Editing a nanobody against a glutaredoxin domain-containing protein

The target was a glutaredoxin domain-containing protein from Rhodospirillales: MLVELYARKDCVFCGKVRAWFARHQIPYIEHTVSGVDDFARMQERLPGARSIPQVVIDDHLIGGLDTLLRYEGPLLERLKGPTPPLDAAPAASPSS

The starting binder was a nanobody, numbered sequentially along its chain: EVQLVESGGGLVQAGGSLRLSCVASGITIKYTGMAWYRQPPGNERDWVATILGSLPLYADSVKGRFTVSRDNAKNTLYLQMNSLEPEDTATYYCWDDNTDIWGQGTLVTVSS

Structure prediction before any mutation:
Amino acid sequence: MLVELYARKDCVFCGKVRAWFARHQIPYIEHTVSGVDDFARMQERLPGARSIPQVVIDDHLIGGLDTLLRYEGPLLERLKGPTPPLDAAPAASPSS
Amino acid sequence: EVQLVESGGGLVQAGGSLRLSCVASGITIKYTGMAWYRQPPGNERDWVATILGSLPLYADSVKGRFTVSRDNAKNTLYLQMNSLEPEDTATYYCWDDNTDIWGQGTLVTVSS
């Protein structure tokens, strides 16, 4: 699976997403969004994106930090497959 | 104005099937994350399924039995429910992540 992150260096929420990927050992490609032109190019590819960070998995717009955390368990199952990680069990399902 | 309207609920025997629909207006659902939640009588609202782009996610309790999908031409979200159990009895709600708008709900009653 291909994981991509649209982010800026000085963004606190972007840093939290990077930490989440690092904690769960998820490789990703980062696209730097600095300024209005970069933001517009992101929106051309991802019309639903309205802010940064934005996570993309296999060309599907997942969303930002809130969406990532809301669906953490199911997303980790998709990204890591049926074999559980050495240090974690799947999290409980998200709720609203 | 954004509106979500669920339909397709009803009374069904255990082991049966139902298909719920959620028709959206005021938004294009192709570009949003959308979800189904359910509220059993006297209980809290529980997550059932979400579709992010084309990526479906399911609660463990419904995996393999329920399928979330959407028809972008009809601007409609679907929940196909198979092998229904009495524990599936609830009011089912459609939710749009982008606008934080809920539908009014459709009641599903599964009898044994």

All structures and effects on binding were computed, and none was measured.

The Y31L+A35L+S54T+L57F mutant looked, in prediction, like a far worse binder than the starting design, which served as the reference. The binder's Tyr31 in CDR1 had rested on target Pro47 and Gly48, and its Leu57 in CDR2 on target Tyr71, Pro74 and Leu75. Binder Ala35 and Ser54 had only grazed the surface. Phenylalanine may have fitted the leucine's site poorly, but the mutant could not be placed reliably, and no single edit could be blamed.

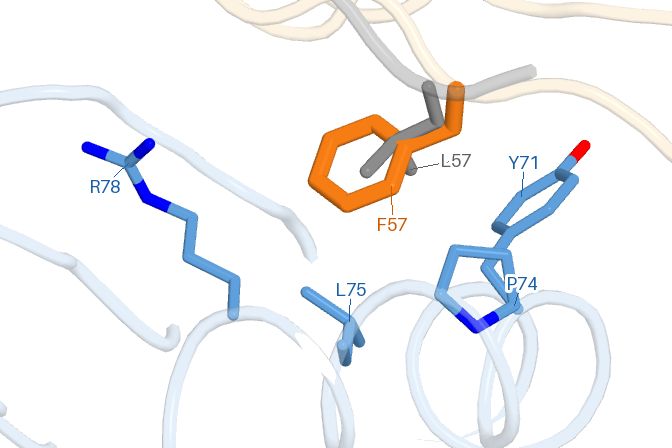
L57F near target Tyr71, Pro74, Leu75 and Arg78, with the old side chain in gray, the new one in orange and target residues in blue. Only one of the repeated predictions is pictured each time, with dashes for its possible hydrogen bonds; the text counts only contacts that most of the models share.

Following L52R+P56F, predicted binding was greatly reduced. In the binder's CDR2, Leu52 had lain against target Ile62, Thr67 and Tyr71, while the backbone of Pro56 had hydrogen-bonded to target Arg78. No dependable complex emerged. Arginine plausibly brought an unwelcome charge to a largely nonpolar patch, and phenylalanine added bulk.

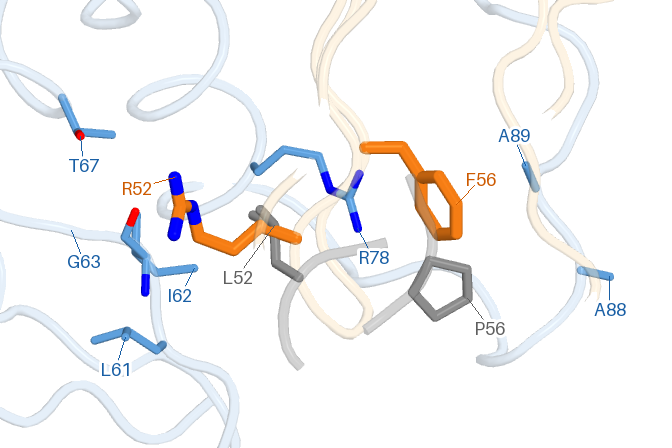
L52R+P56F, with target residues including Leu61, Ile62, Thr67 and Arg78.

With T50W+D97N, computed binding deteriorated sharply versus the reference. Binder Thr50 in CDR2 had touched and hydrogen-bonded to target Tyr71. Binder Asp97 in CDR3 had made a hydrogen bond to target Thr67 and a salt bridge to target Arg70. Asparagine removed that charge, and tryptophan may have been too large beside the tyrosine, though the mutant's placement was too uncertain to tell.

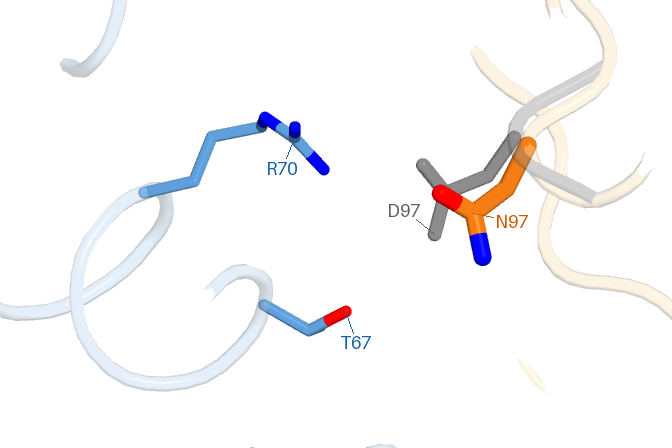
D97N near target Thr67 and Arg70, with the mutant laid onto the earlier design's pose.

For Y31S+L57V, predicted affinity went far down. Both edits shortened binder side chains that had leaned on the target, Tyr31 on its Pro47 and Gly48, and Leu57 on its helical Tyr71, Pro74 and Leu75. Lost nonpolar contact was a reasonable explanation, but there was no trustworthy pose to check it against.

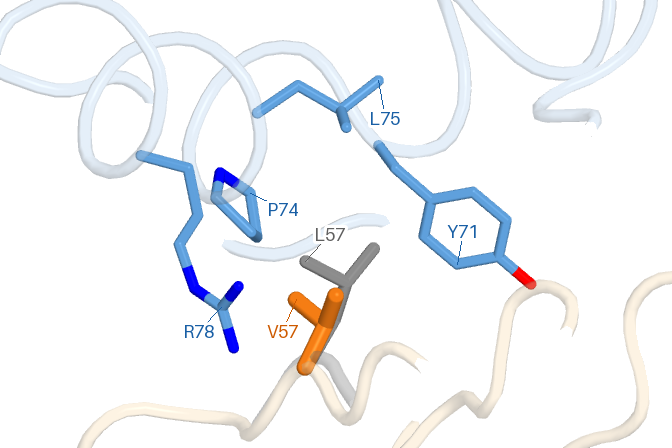
L57V near target Tyr71, Pro74, Leu75 and Arg78, with the mutant laid onto the earlier design's pose.

The T50A+D97Q mutant was predicted to be a better binder and became the reference. Binder Ala50 still touched target Tyr71, without threonine's hydrogen bond. Binder Gln97 gave up the salt bridge to target Arg70 but kept a hydrogen bond to target Thr67 and now lay against it. Neither lost bond was therefore indispensable. A smaller residue at 50 or a longer, neutral one at 97 may have let the surfaces settle together, and the credit belonged to the pair.

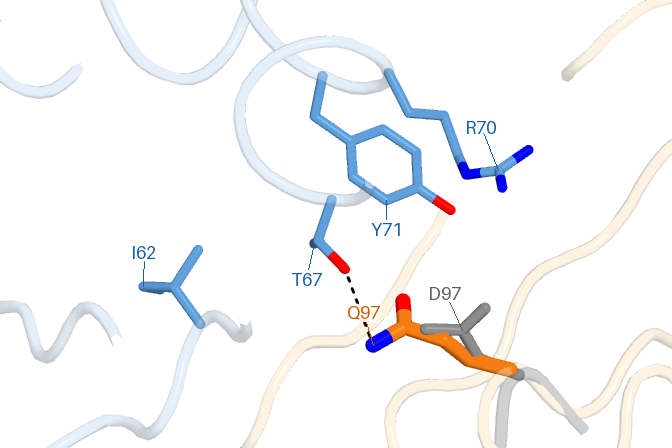
D97Q with target Ile62, Thr67, Arg70 and Tyr71.

After L55V+Y58R, modelled binding was much reduced. In the binder's CDR2, Leu55 had rested on target His60 and Arg78, whereas Tyr58 had no lasting contact. The mutant found no convincing position on the target. Either the shorter side chain or the added positive charge could have unsettled the loop.

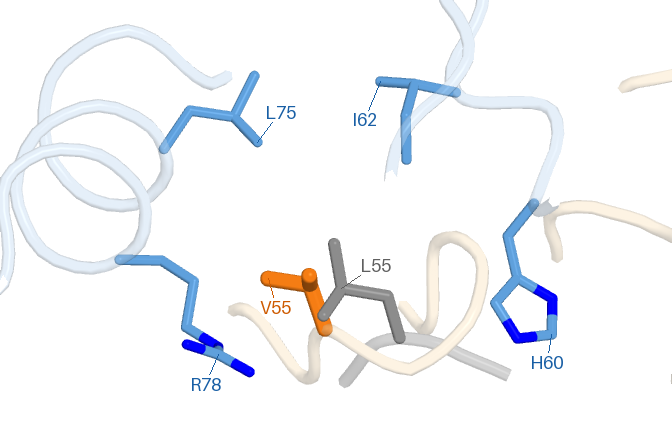
L55V with target His60, Ile62, Leu75 and Arg78.

With G53H+S54V, predicted binding fell far below that of the reference. Binder Gly53 had brushed target His60 and Leu61, and histidine brushed only the latter. Binder Val54 lay against target His60 but lacked the backbone hydrogen bond that Ser54 had made to it, and binder Gln97 lost its packing on target Thr67. Glycine allows close approach and unusual backbone angles, so larger residues may have distorted this part of CDR2.

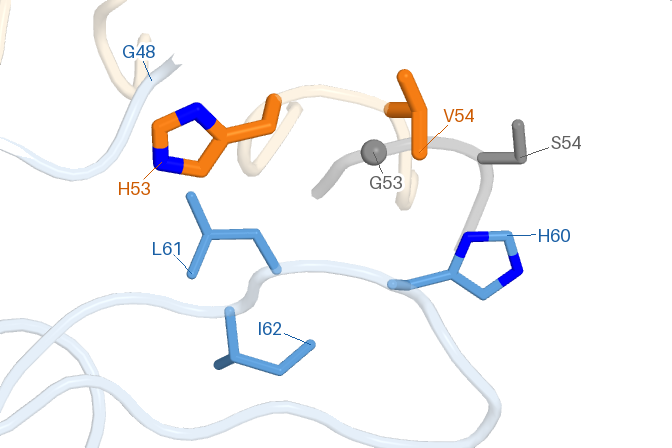
G53H+S54V with target Gly48, His60, Leu61 and Ile62.

For Y31I+Y58V, computed affinity was down. Binder Ile31 did not keep the tyrosine's contact with target Pro47, and binder Val58 gained only a glancing touch on target Pro74. Binder Gln97 again stopped packing on target Thr67. Replacing two aromatic rings with smaller branched groups seemed to cost more contact than it returned.

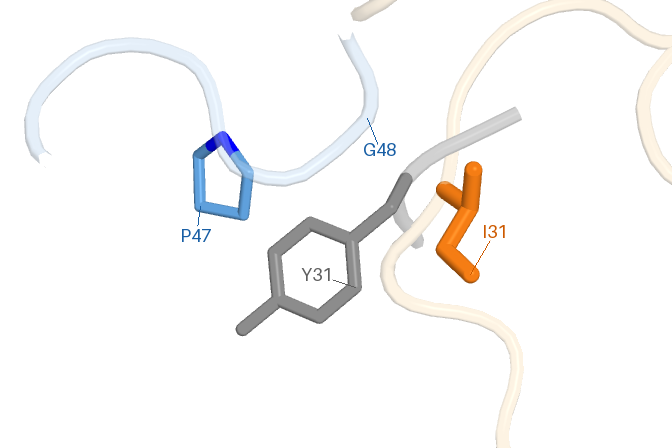
Y31I with target Pro47 and Gly48.

The G33N+P56D mutant looked like a far better binder in the prediction and took over as the reference. In CDR1, where Gly33 had made no stable contact, Asn33 hydrogen-bonded to target His60 and to the backbone of target Leu61 and Ile62. An amide can both donate and accept hydrogen bonds, which suits an exposed strand. Binder Asp56 kept the backbone bond to target Arg78 and added a salt bridge to it. Binder Gly53 also gained a backbone bond to target His60, and binder Leu55 reached target Met1 and Ile57. These gains apparently outweighed the loss of packing by binder Tyr31 and Gln97, though the two edits' shares were not separated.

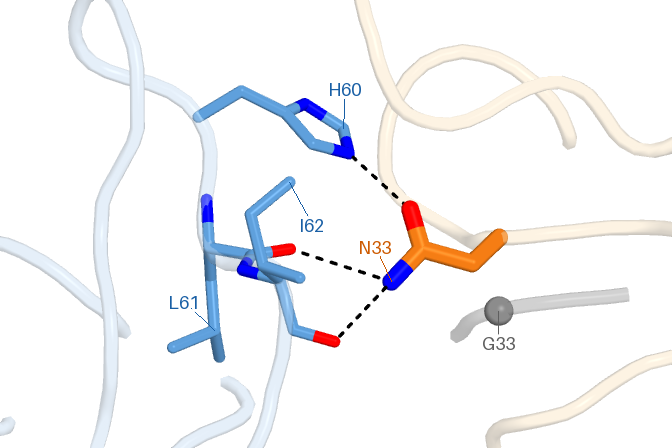
G33N with target His60, Leu61 and Ile62.

Following K30R+L52E+G53D+L57N, predicted binding dropped steeply. Binder Lys30 had only skimmed target His60, but the other edits struck well-engaged positions. Binder Leu52 had covered target Ile62 and Tyr71, Gly53 had bonded to target His60, and Leu57 had covered target Tyr71, Pro74 and Leu75. No reliable pose remained, perhaps because polar groups are costly to bury against nonpolar surfaces.

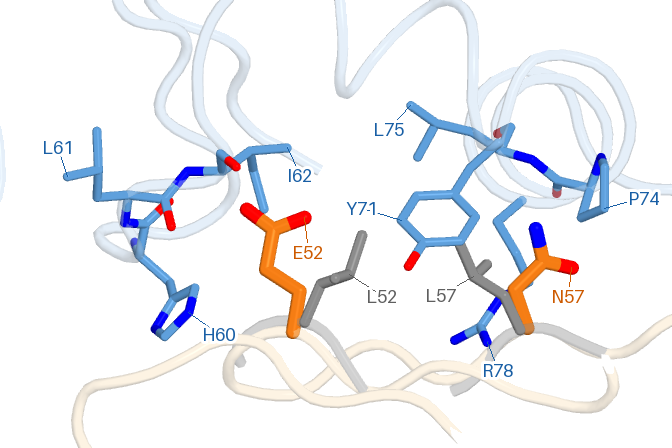
L52E+L57N near target Ile62, Tyr71, Pro74 and Leu75, with the mutant laid onto the earlier design's pose.

With A50M+L55E, modelled binding deteriorated greatly versus the reference. Binder Ala50 had sat against target Tyr71, and binder Leu55 against target Met1, Ile57 and Arg78. The complex could not be modelled with confidence. Methionine, like tryptophan earlier, may have crowded the tyrosine, while glutamate could have suited the arginine but hardly its nonpolar neighbours.

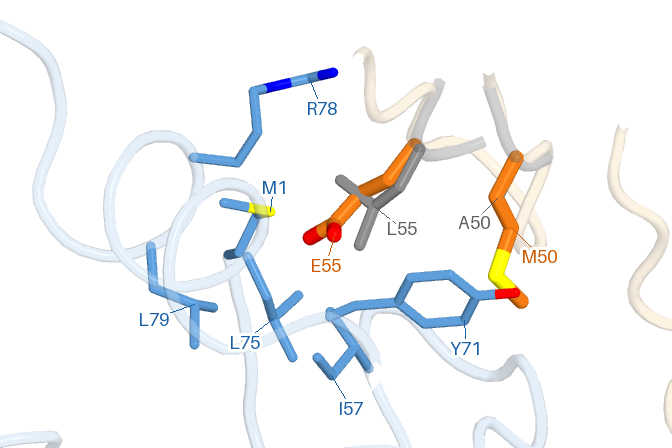
L55E+A50M near target Met1, Ile57, Tyr71 and Arg78, with the mutant laid onto the earlier design's pose.

For K30R+Y31K+G53I+S54H, predicted affinity was down by a wide margin. Binder Lys30 and Tyr31 had lightly touched target His60, and binder Ser54 had been as loosely in contact with target Asp58 and Arg78. The firmest contact at stake was the backbone bond from binder Gly53 to target His60. Extra bulk at 53 and 54 might have obstructed it, but the uncertain pose left the cause open.

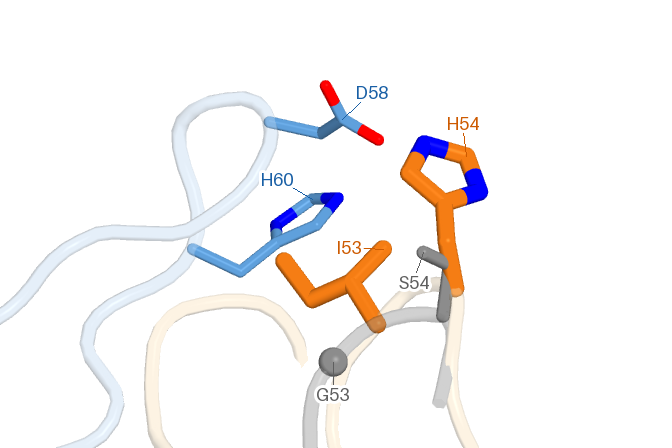
S54H+G53I with target Asp58 and His60.

The A50T+D56P mutant, which restored two starting residues, was expected to bind far worse than the reference. Binder Thr50 regained its hydrogen bond to target Tyr71, and binder Pro56 kept the backbone bond to target Arg78 without the salt bridge. Some earlier contacts returned, including binder Tyr31 on target Pro47. However, binder Asn33 lost its bonds to target His60 and Leu61, and binder Gly53 lost its bond to that histidine. Asn33 thus seemed to need a suitable CDR2 to engage the strand fully.

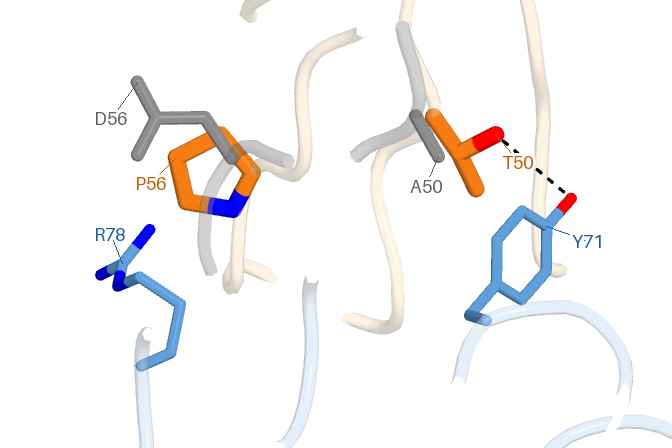
D56P+A50T with target Tyr71 and Arg78.

After G53T+D56K, computed binding was severely reduced. Binder Thr53 lost glycine's bond to target His60 and merely grazed target Leu61. Binder Lys56 lost both links to target Arg78, as might be expected of two positive charges. Although binder Ser54 gained a bond to target His60, binder Asn33 again let go of target His60 and Leu61, and binder Leu55 left target Met1.

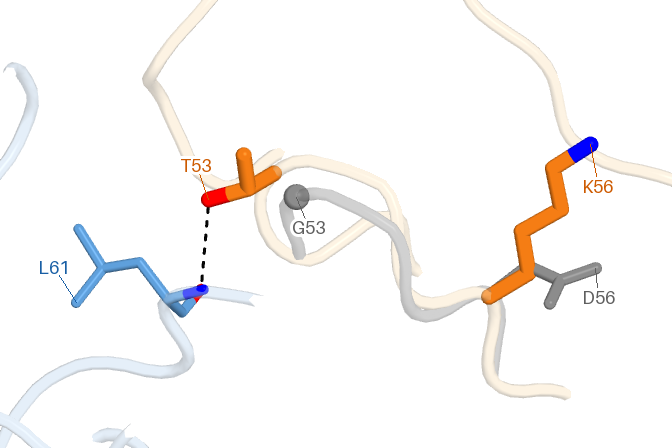
G53T+D56K near target Leu61, with the old binder laid onto the new pose.

With T32S+M34L+L55V+D100N, predicted binding improved, and this mutant became the reference. In CDR1, Ser32 made a backbone hydrogen bond to target His60, which Thr32 had only brushed. Binder Val55 stayed on target Arg78 but left target Met1 and Ile57. Binder positions 34 and 100 had no persistent target contact before or after. Binder Asn33 gained packing on target Ile62, and binder Leu57 on target Arg78, suggesting a snugger fit. Valine was evidently acceptable at 55 here, so the earlier L55V+Y58R loss may have reflected Arg58 or the different background.

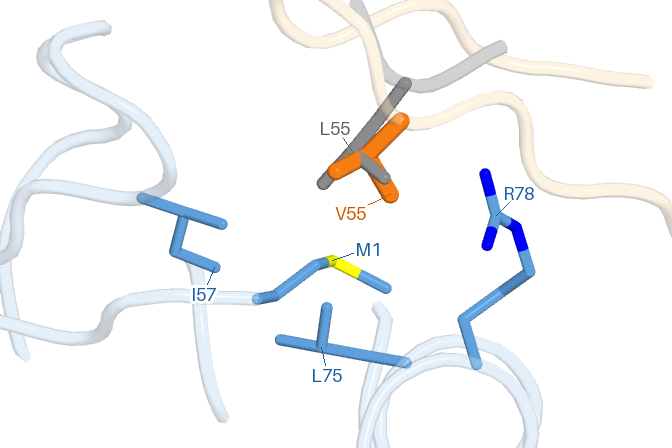
L55V with target Met1, Ile57, Leu75 and Arg78.

For Y31N+D56N, predicted affinity was about level, and the reference was kept. Binder Asn31 grazed target His60 just as tyrosine had. Binder Asn56 lost both the salt bridge and the backbone bond to target Arg78, retaining only a faint touch. The contacts did not explain why this cost so little, but the result cautioned against treating the salt bridge as essential.

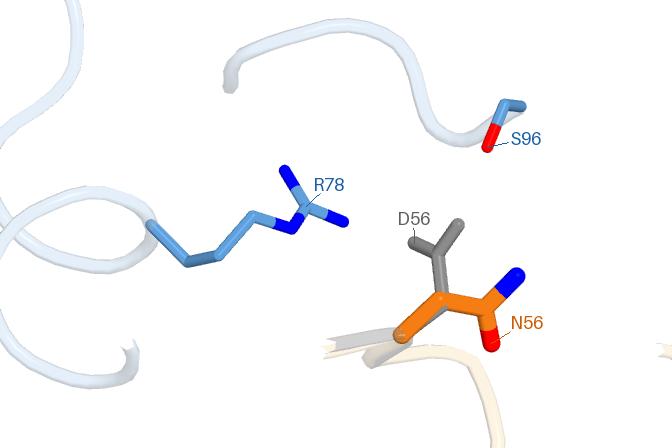
D56N with target Arg78 and Ser96.

The best design carried T32S+G33N+M34L+T50A+L55V+P56D+D97Q+D100N and was predicted to bind far better than the start, with a confidently modelled interface: EVQLVESGGGLVQAGGSLRLSCVASGITIKYSNLAWYRQPPGNERDWVAAILGSVDLYADSVKGRFTVSRDNAKNTLYLQMNSLEPEDTATYYCWDQNTNIWGQGTLVTVSS

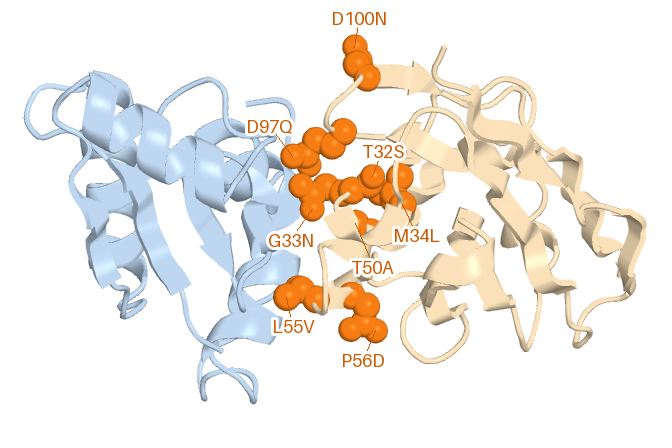
The whole final complex, with the target in pale blue, the binder in pale orange and side chains that differ from the start as orange spheres.

The predictions favored a binder that combined hydrogen bonds to the target's His60, Leu61 and Ile62 strand with nonpolar cover for its helical Tyr71, Pro74 and Leu75. The strand was served by the binder's Asn33 amide, the backbones of Ser32 and Gly53, and Gln97, which bonded to the target's Ile62 backbone and Thr67. The cover came from a small Ala50, leucines at 52 and 57, and the framework's Trp47. Around target Arg78, the predictions favored a modest nonpolar side chain at binder position 55 and aspartate at 56, with asparagine tolerated alongside Y31N. Binder Lys63 paired with target Glu77 and binder Trp95 rested on target Arg70, although neither was tested by an edit.

The changes to avoid appeared to be bulk at binder position 50, any of the tested replacements for Gly53 or Leu57, charge at 52 or 55, and proline, phenylalanine or lysine at 56. Because every mutant combined edits, these preferences remained inferences from predicted binding.